The starting design was a 126-residue nanobody set against an iron-sulfur cluster carrier protein, on a mostly helical surface bordered by loops.

Target sequence: MSKEPEDVRLSVIDERIKDVKNIIAVSSGKGGVGKSLVASALSLSLARRGYRVGLFDLDLTSPSTHIILNVGETQPIEDKGIVPPKIHGISYMSITYYSGDHPTPLRGQEFSNALIELMAITRWGDLDFLLIDMPPGISDATLDIIRFIKRAKFLIITTPSKLAFETVRKLIELLLDLHVEIIGIVENMKLKKSDFIKINMDKLGVRYLGEIKFDEDLEEALGDVDKFSETDFFKKIEEIAEEILKTLASGAQ

Starting nanobody: QVQLVESGGGLVQAGGSLRLSCAASGRTDDIDYMGWFRQAPGKEREIVGAINWLVGVTYYADSVRGRVTISRDYAQNTVYLQMNSLKPEDTAVYYCAAREGFVLVILFGRVKNLYWGQGTQVTVSS

The predicted pose of the binder on its target:
Amino acid sequence: MSKEPEDVRLSVIDERIKDVKNIIAVSSGKGGVGKSLVASALSLSLARRGYRVGLFDLDLTSPSTHIILNVGETQPIEDKGIVPPKIHGISYMSITYYSGDHPTPLRGQEFSNALIELMAITRWGDLDFLLIDMPPGISDATLDIIRFIKRAKFLIITTPSKLAFETVRKLIELLLDLHVEIIGIVENMKLKKSDFIKINMDKLGVRYLGEIKFDEDLEEALGDVDKFSETDFFKKIEEIAEEILKTLASGAQ
Amino acid sequence: QVQLVESGGGLVQAGGSLRLSCAASGRTDDIDYMGWFRQAPGKEREIVGAINWLVGVTYYADSVRGRVTISRDYAQNTVYLQMNSLKPEDTAVYYCAAREGFVLVILFGRVKNLYWGQGTQVTVSS
């Protein structure tokens, strides 16, 4: 019985995303690594290049994409499903649109049900890229994405520390064991020259997409996408976007 | 127009079980959620539970969680409410409701623009 309901859910979700060319799960081994900043900047970069881009924020614990992109009071529209609003050229959806009045946080099965339902009802339309800003770490959301969105490819965000490496290594090993495609890794918040992360990614056979220096001016740019796009952080994201396009082999859209 | 017809209400002893049915007719192709509300004498109407018609995800109010199950029959355009371990406080008029448009099943009790059935009485004797 459980397989039959899951098979139906897989078929429904597959139909909803059939016109999405690339699905990128932006993930990290832990919080505090700038994952949502990378997801937001990458979405904005690709949209400004003329790609059709969606951004799906799944982080209920520390949602930040709405601040970074200054989403404001914009809401989805009902049209035989939920149509995401366009924010700076990005089709934007957040799990928080539908959990805000819930008296308790979504947990375990309730989170999985919300994810499945949102994936089934959101009308993304034709997209070149759908970026999913994952909750940090290895979580039920990680397993749900792997299970229900088999086309998803993982982009991993880490920082230079050895402690950060240990958490991201476990995520990478899980993805490799499950034969999930990893686009590569981005080393964020770099302060000192070090090859530690790059060397270790090479040992694991994971593409190193680049590093982003710590940017002390970034906080002041949040909520103003023009200022955000002028930061050194964003300029480096533009270069990483080019590397991602090369890696996707489909000729990228 | 969507029309909803409840059936299966009646008198039952405490601890017993009852199965309510709600058949949808008319323009049912656009129905995305179905669910159940109840209204006891002197009380406000409250959500019992709901089901996303497309993917079968369900929600149940805390007052009935563990004692009720919502299921659907695609061929009959029918939603069921199976109630077990009934208590006198479950005595109410039970209403079937349906909605066009998706929001999330957990929000079904808080949304507007529902189609409503006429209700069916459930009485649980002590």

Residues are numbered sequentially along each chain, not by an antibody convention. All structures and binding changes here were predicted by a computational model, and none was measured.

In CDR1, D30 formed a salt bridge with target K80, and Y33 hydrogen-bonded to target E117. CDR2 reached that same glutamate through N52, while its L54, V55 and V57 covered target R9, V12 and N113. CDR3 laid a largely hydrophobic stretch, F102 to L107, across the target around Y98, E117, L118 and I121. This design was the first incumbent, the running best on which each new design was built and against which it was judged.

F102D, in the binder's CDR3, was predicted to disfavor binding strongly. The phenylalanine had rested against target G81 and I121, where a loop meets a helix. With aspartate, the model could not place the binder reliably, so there were no new contacts to read. A short, charged side chain is probably a poor substitute for a ring on this nonpolar patch.

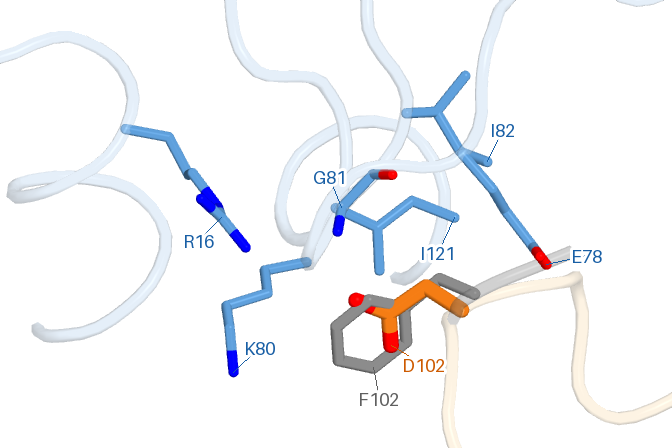
F102D near target E78, K80, G81, I82 and I121, with the old side chain in gray, the new one in orange and target residues in blue. In every panel, a dashed line is a polar contact in that particular model; the description keeps to bonds found in a majority of the models.

Predicted affinity following I106G and R110Q, both in CDR3, turned out lower. Binder I106 had leaned on target H102, and binder R110 had hydrogen-bonded to the backbone of target D101. The variant had no trustworthy pose. Glycine removes a side chain and loosens a loop, while glutamine gives up charge and reach, but the two effects could not be separated.

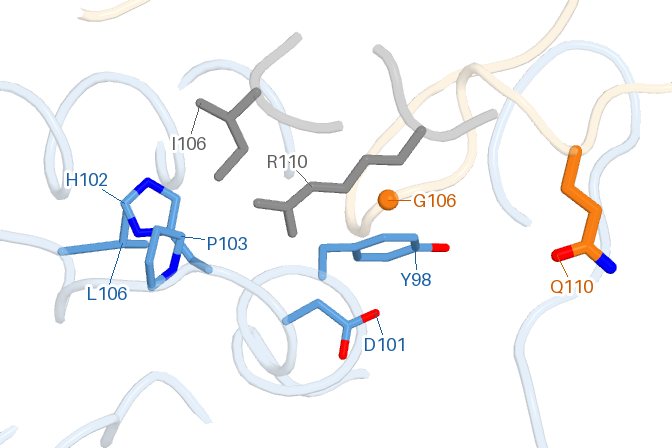
I106G and R110Q laid onto the earlier design's pose, near target Y98, D101, H102 and L106.

Edited by L107F, the binder was expected to hold the target more strongly. The leucine in CDR3 had touched target Y98, and phenylalanine kept that contact while extending to S99. A broad, flat ring plausibly covers this piece of helix better. The gain came even though binder R99 lost its salt bridge with target E78, and this design became the incumbent.

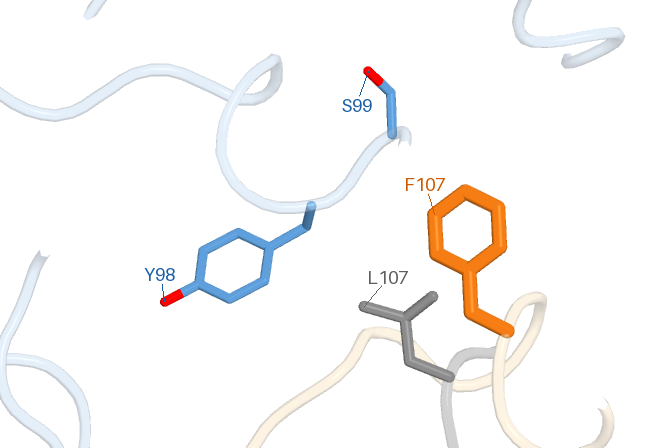
L107F beside target Y98 and S99.

The computed verdict on V57P with L104N was greatly reduced binding. V57 in CDR2 had lain against target N113 and E117, and L104 in CDR3 had nestled among target I95, Y98, E117 and L118. No dependable pose emerged. Proline restricts the backbone, and asparagine puts a polar amide in a mostly greasy hollow, so either could have been responsible.

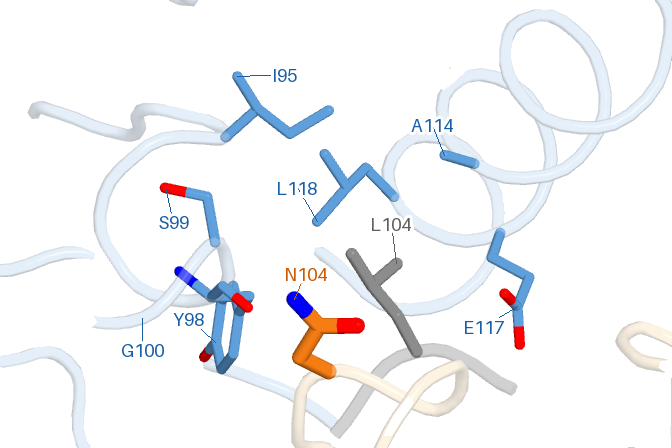
L104N laid onto the earlier design's pose, among target I95, Y98, E117 and L118.

The predicted effect of F102G with L104V was much weaker binding. Binder F102 had been in contact with target I82 and I121, and L104 had occupied the neighboring hollow. With both side chains cut back, the model again failed to settle on a pose. The variant stayed uncharged at these positions, which suggested that lost nonpolar bulk or a looser loop could be enough to unseat CDR3.

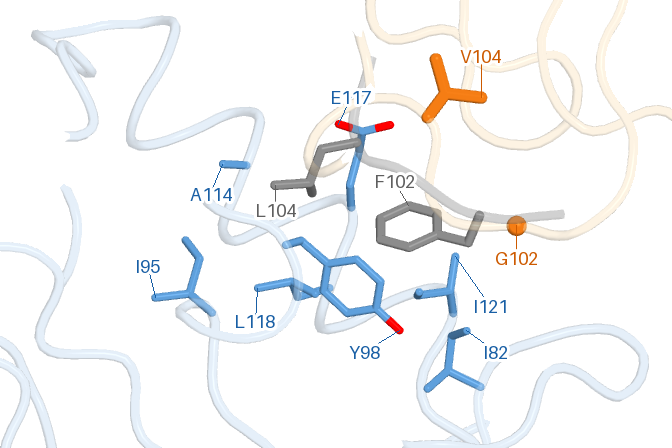
F102G and L104V laid onto the earlier design's pose, near target I82, I95, Y98, L118 and I121.

F102G alone was predicted to disfavor binding. Glycine only grazed target E78, I82 and I121, and binder F107 lost touch with target S99. Binder V55 gained a contact with target I116 and the R99 salt bridge to target E78 returned, but these did not make up the difference. The loss was smaller than for the preceding pair, implying that L104V had added harm of its own.

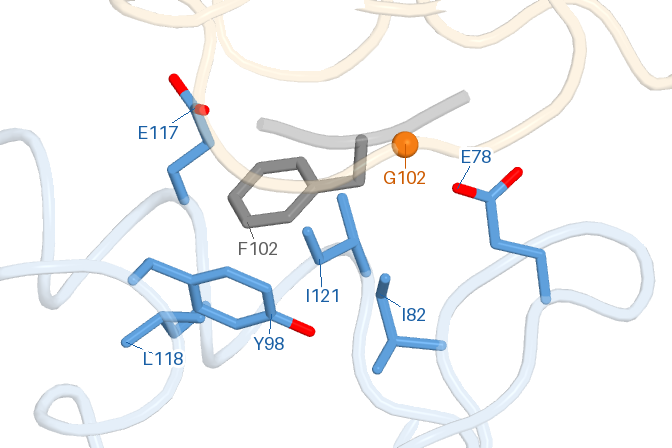
F102G near target E78, I82 and I121.

Modelled affinity following V55I and V105I turned out higher. In CDR2, V55 had touched target V12 and made a backbone hydrogen bond to target R9. Isoleucine traded that bond for wider contact with target R9, V12, E117 and A120. In CDR3, I105 did what V105 had done, lying against target E117 and bonding to it through the backbone. The visible change was at position 55, but neither mutation was tested alone, so the credit belonged to the pair. Both were carried into the new incumbent.

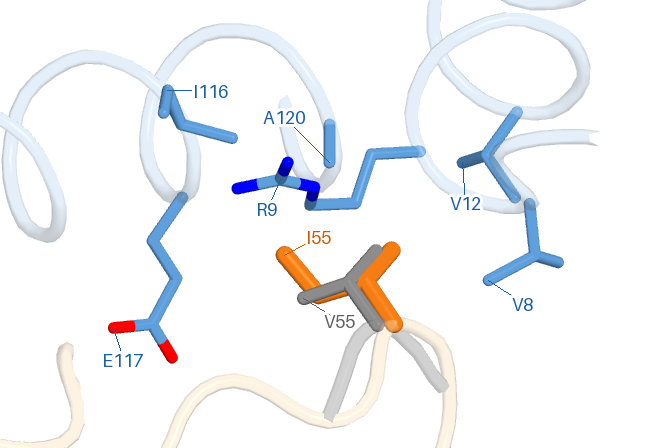
V55I among target R9, V12, E117 and A120.

With I106W, the binder was expected to bind far less strongly. The CDR3 isoleucine had by then been resting on target L106. Tryptophan reached target Y98, H102, L106 and A114 and hydrogen-bonded to the Y98 backbone, while binder F102 lost its contact with target I82. The added contacts did not explain so large a drop. Perhaps the bulky ring fitted only by disturbing the rest of the loop.

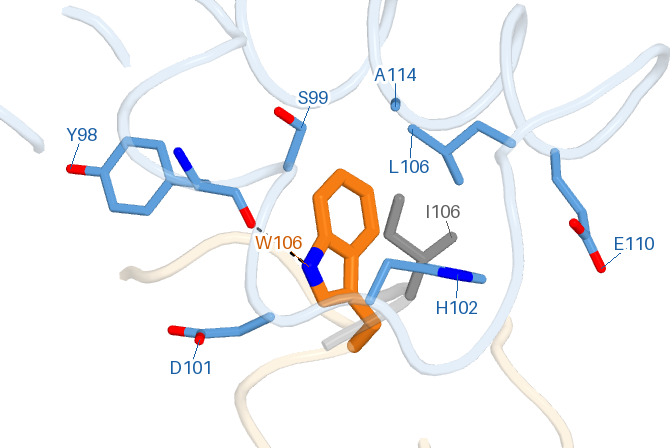
I106W near target Y98, H102, L106 and A114.

The modelled verdict on V103Y was reduced binding. This CDR3 valine had only brushed target Y98, whereas tyrosine settled against it. The contacts gave no clear reason for the loss, but they showed that touching more of the target need not improve a prediction.

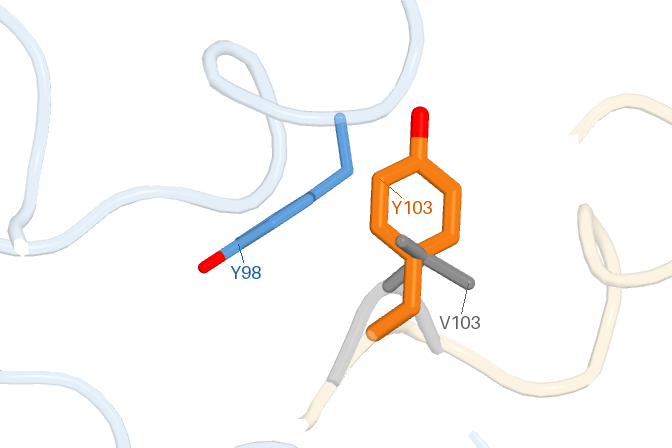
V103Y beside target Y98.

The expected effect of I55N was much weaker binding. Of the surface that isoleucine had covered across target R9, V12, E117 and A120, asparagine kept only V12, and the whole binder shifted. Binder N52 lost its hydrogen bond to target E117, Y33 lost its close contact with that residue, and L54 moved from target V12 to K80. New contacts from binder V57 and F102 did not compensate. A nonpolar side chain at position 55 apparently helped keep CDR2 seated.

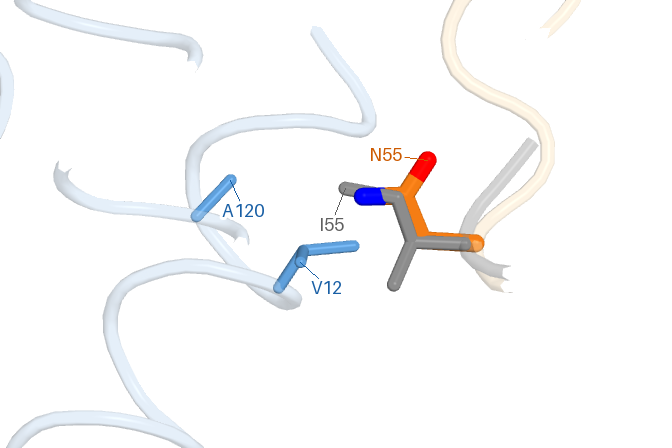
I55N near target V12 and A120, with the old binder laid onto the new pose.

R110F had an essentially neutral predicted influence on binding. In the incumbent, this CDR3 arginine only skimmed target S99 and H102, and phenylalanine made fuller contact with H102. Binder F102 gained target Y98, E117 and L118 but lost G81. Binder Y33 also lost its close contact with target E117, and a salt bridge from binder R65 to target E110 disappeared. These changes may have cancelled out, and the incumbent kept its arginine.

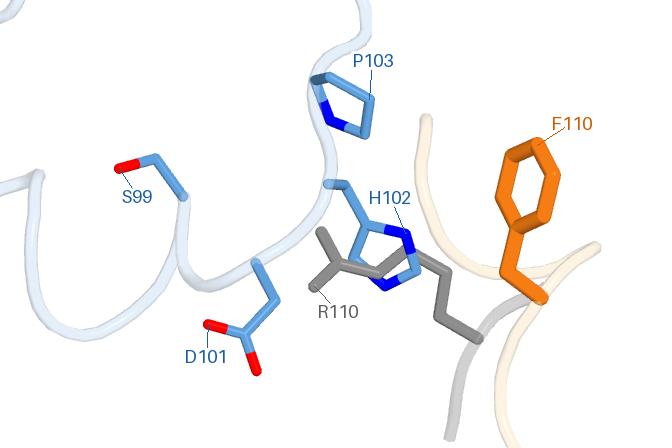
R110F near target S99, D101 and H102.

Computed affinity following F102V turned out lower. Valine still touched target G81, I82 and I121, as phenylalanine had, and even added a backbone hydrogen bond to target E78. The contacts alone therefore did not account for the result. Read alongside aspartate and glycine, it suggested that this site needed a large nonpolar side chain to fill it.

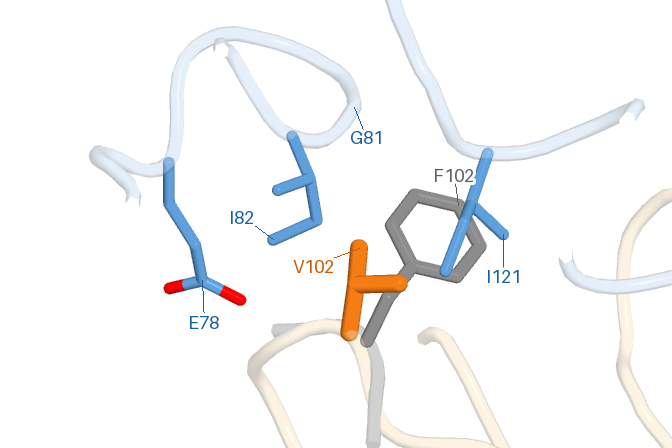
F102V near target E78, G81, I82 and I121.

Edited by V103A and L104R, the binder was expected to bind far less strongly. Binder V103 had made only glancing contact with target Y98, but L104 had been surrounded by target I95, Y98, E117, L118 and I121. The variant could not be placed with confidence. Forcing a long, charged arginine into that hollow seemed the likelier cause, even with a glutamate nearby, although the alanine could not be cleared.

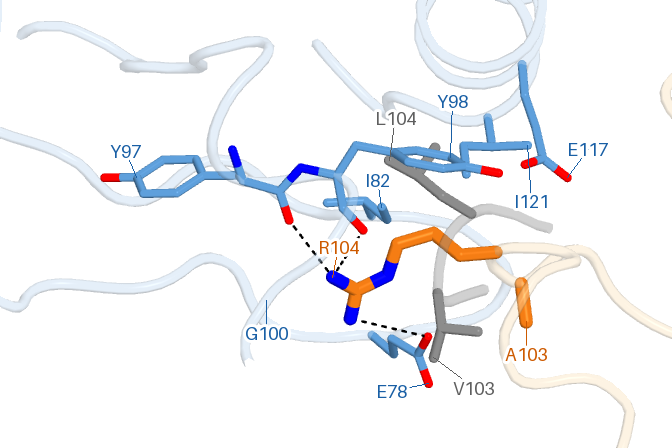
L104R and V103A near target I82, Y98, E117 and I121.

The predicted verdict on L104H was greatly reduced binding. Histidine stayed in the hollow, touching target I95, Y98, A114 and L118 and hydrogen-bonding to the A114 backbone, while binder V103 moved closer to target Y98. However, leucine's contacts with target E117 and I121 were gone. As a single mutation, this was the cleanest evidence about position 104: a flat, polar ring appeared unable to replace leucine's shape and hydrophobicity, even with a hydrogen bond to offer.

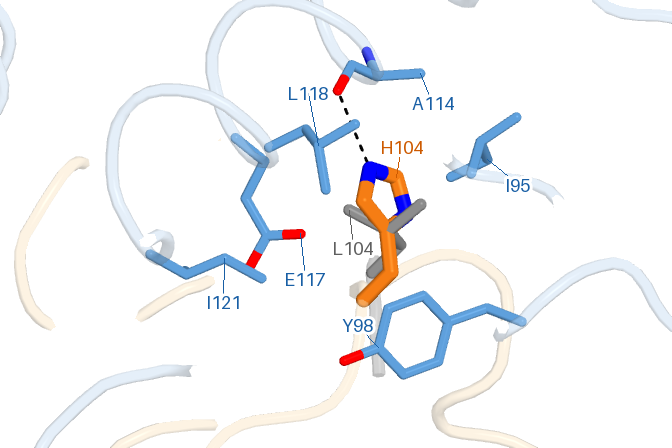
L104H among target I95, Y98, A114, E117, L118 and I121.

The predicted effect of V57L was stronger binding. In the incumbent, this CDR2 valine touched only target N113, and the longer leucine reached E117 as well. Binder Y33 and I55 gave up their close contacts with that glutamate, though the Y33 hydrogen bond remained. Leucine probably suited the spot because it could lie along the carbon portions of these polar side chains. This design became the incumbent.

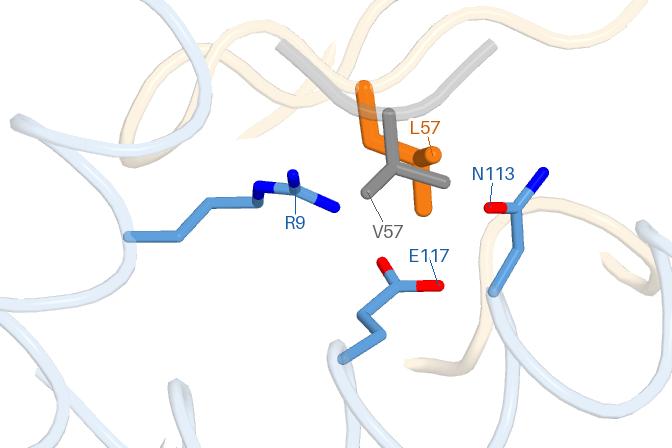
V57L near target R9, N113 and E117.

That design was the best overall, carrying V55I, V57L, V105I and L107F. Its interface was confidently modelled, and it was predicted to bind far better than the starting nanobody.

Final nanobody: QVQLVESGGGLVQAGGSLRLSCAASGRTDDIDYMGWFRQAPGKEREIVGAINWLIGLTYYADSVRGRVTISRDYAQNTVYLQMNSLKPEDTAVYYCAAREGFVLIIFFGRVKNLYWGQGTQVTVSS

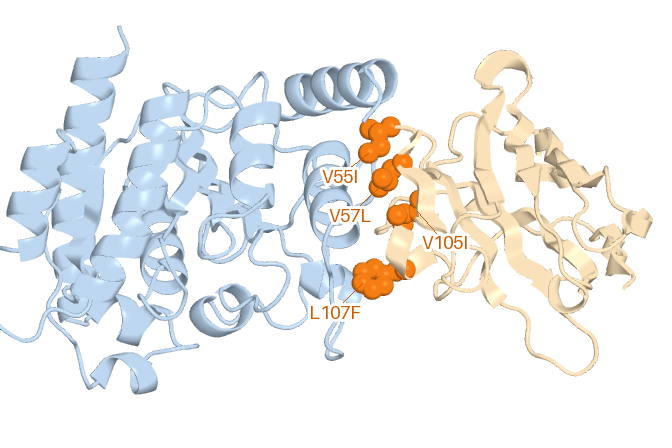
The whole final complex, with the target in pale blue, the binder in pale orange and the side chains that differ from the start as orange spheres.

For this target, the predictions favored well-fitted nonpolar side chains arranged around target E117, which was held by hydrogen bonds from binder Y33, N52 and the backbone of I105. In CDR3, they favored a large ring at 102 against target G81, I82 and I121, leucine at 104 against target I95 and L118, and phenylalanine at 107 over target Y98 and S99. In CDR2, they favored slightly larger aliphatic residues: isoleucine at 55 against target R9, V12 and A120, and leucine at 57 along target N113 and E117. The salt bridge from binder D30 to target K80 was retained but never tested, and binder position 110 tolerated either arginine or phenylalanine.

The changes to avoid, on these predictions, were polar or charged residues at binder positions 55, 102 and 104, smaller side chains at 102 and probably 104, and bulky aromatics at 103 and 106. An extra hydrogen bond did not rescue a side chain that otherwise seemed to fit poorly.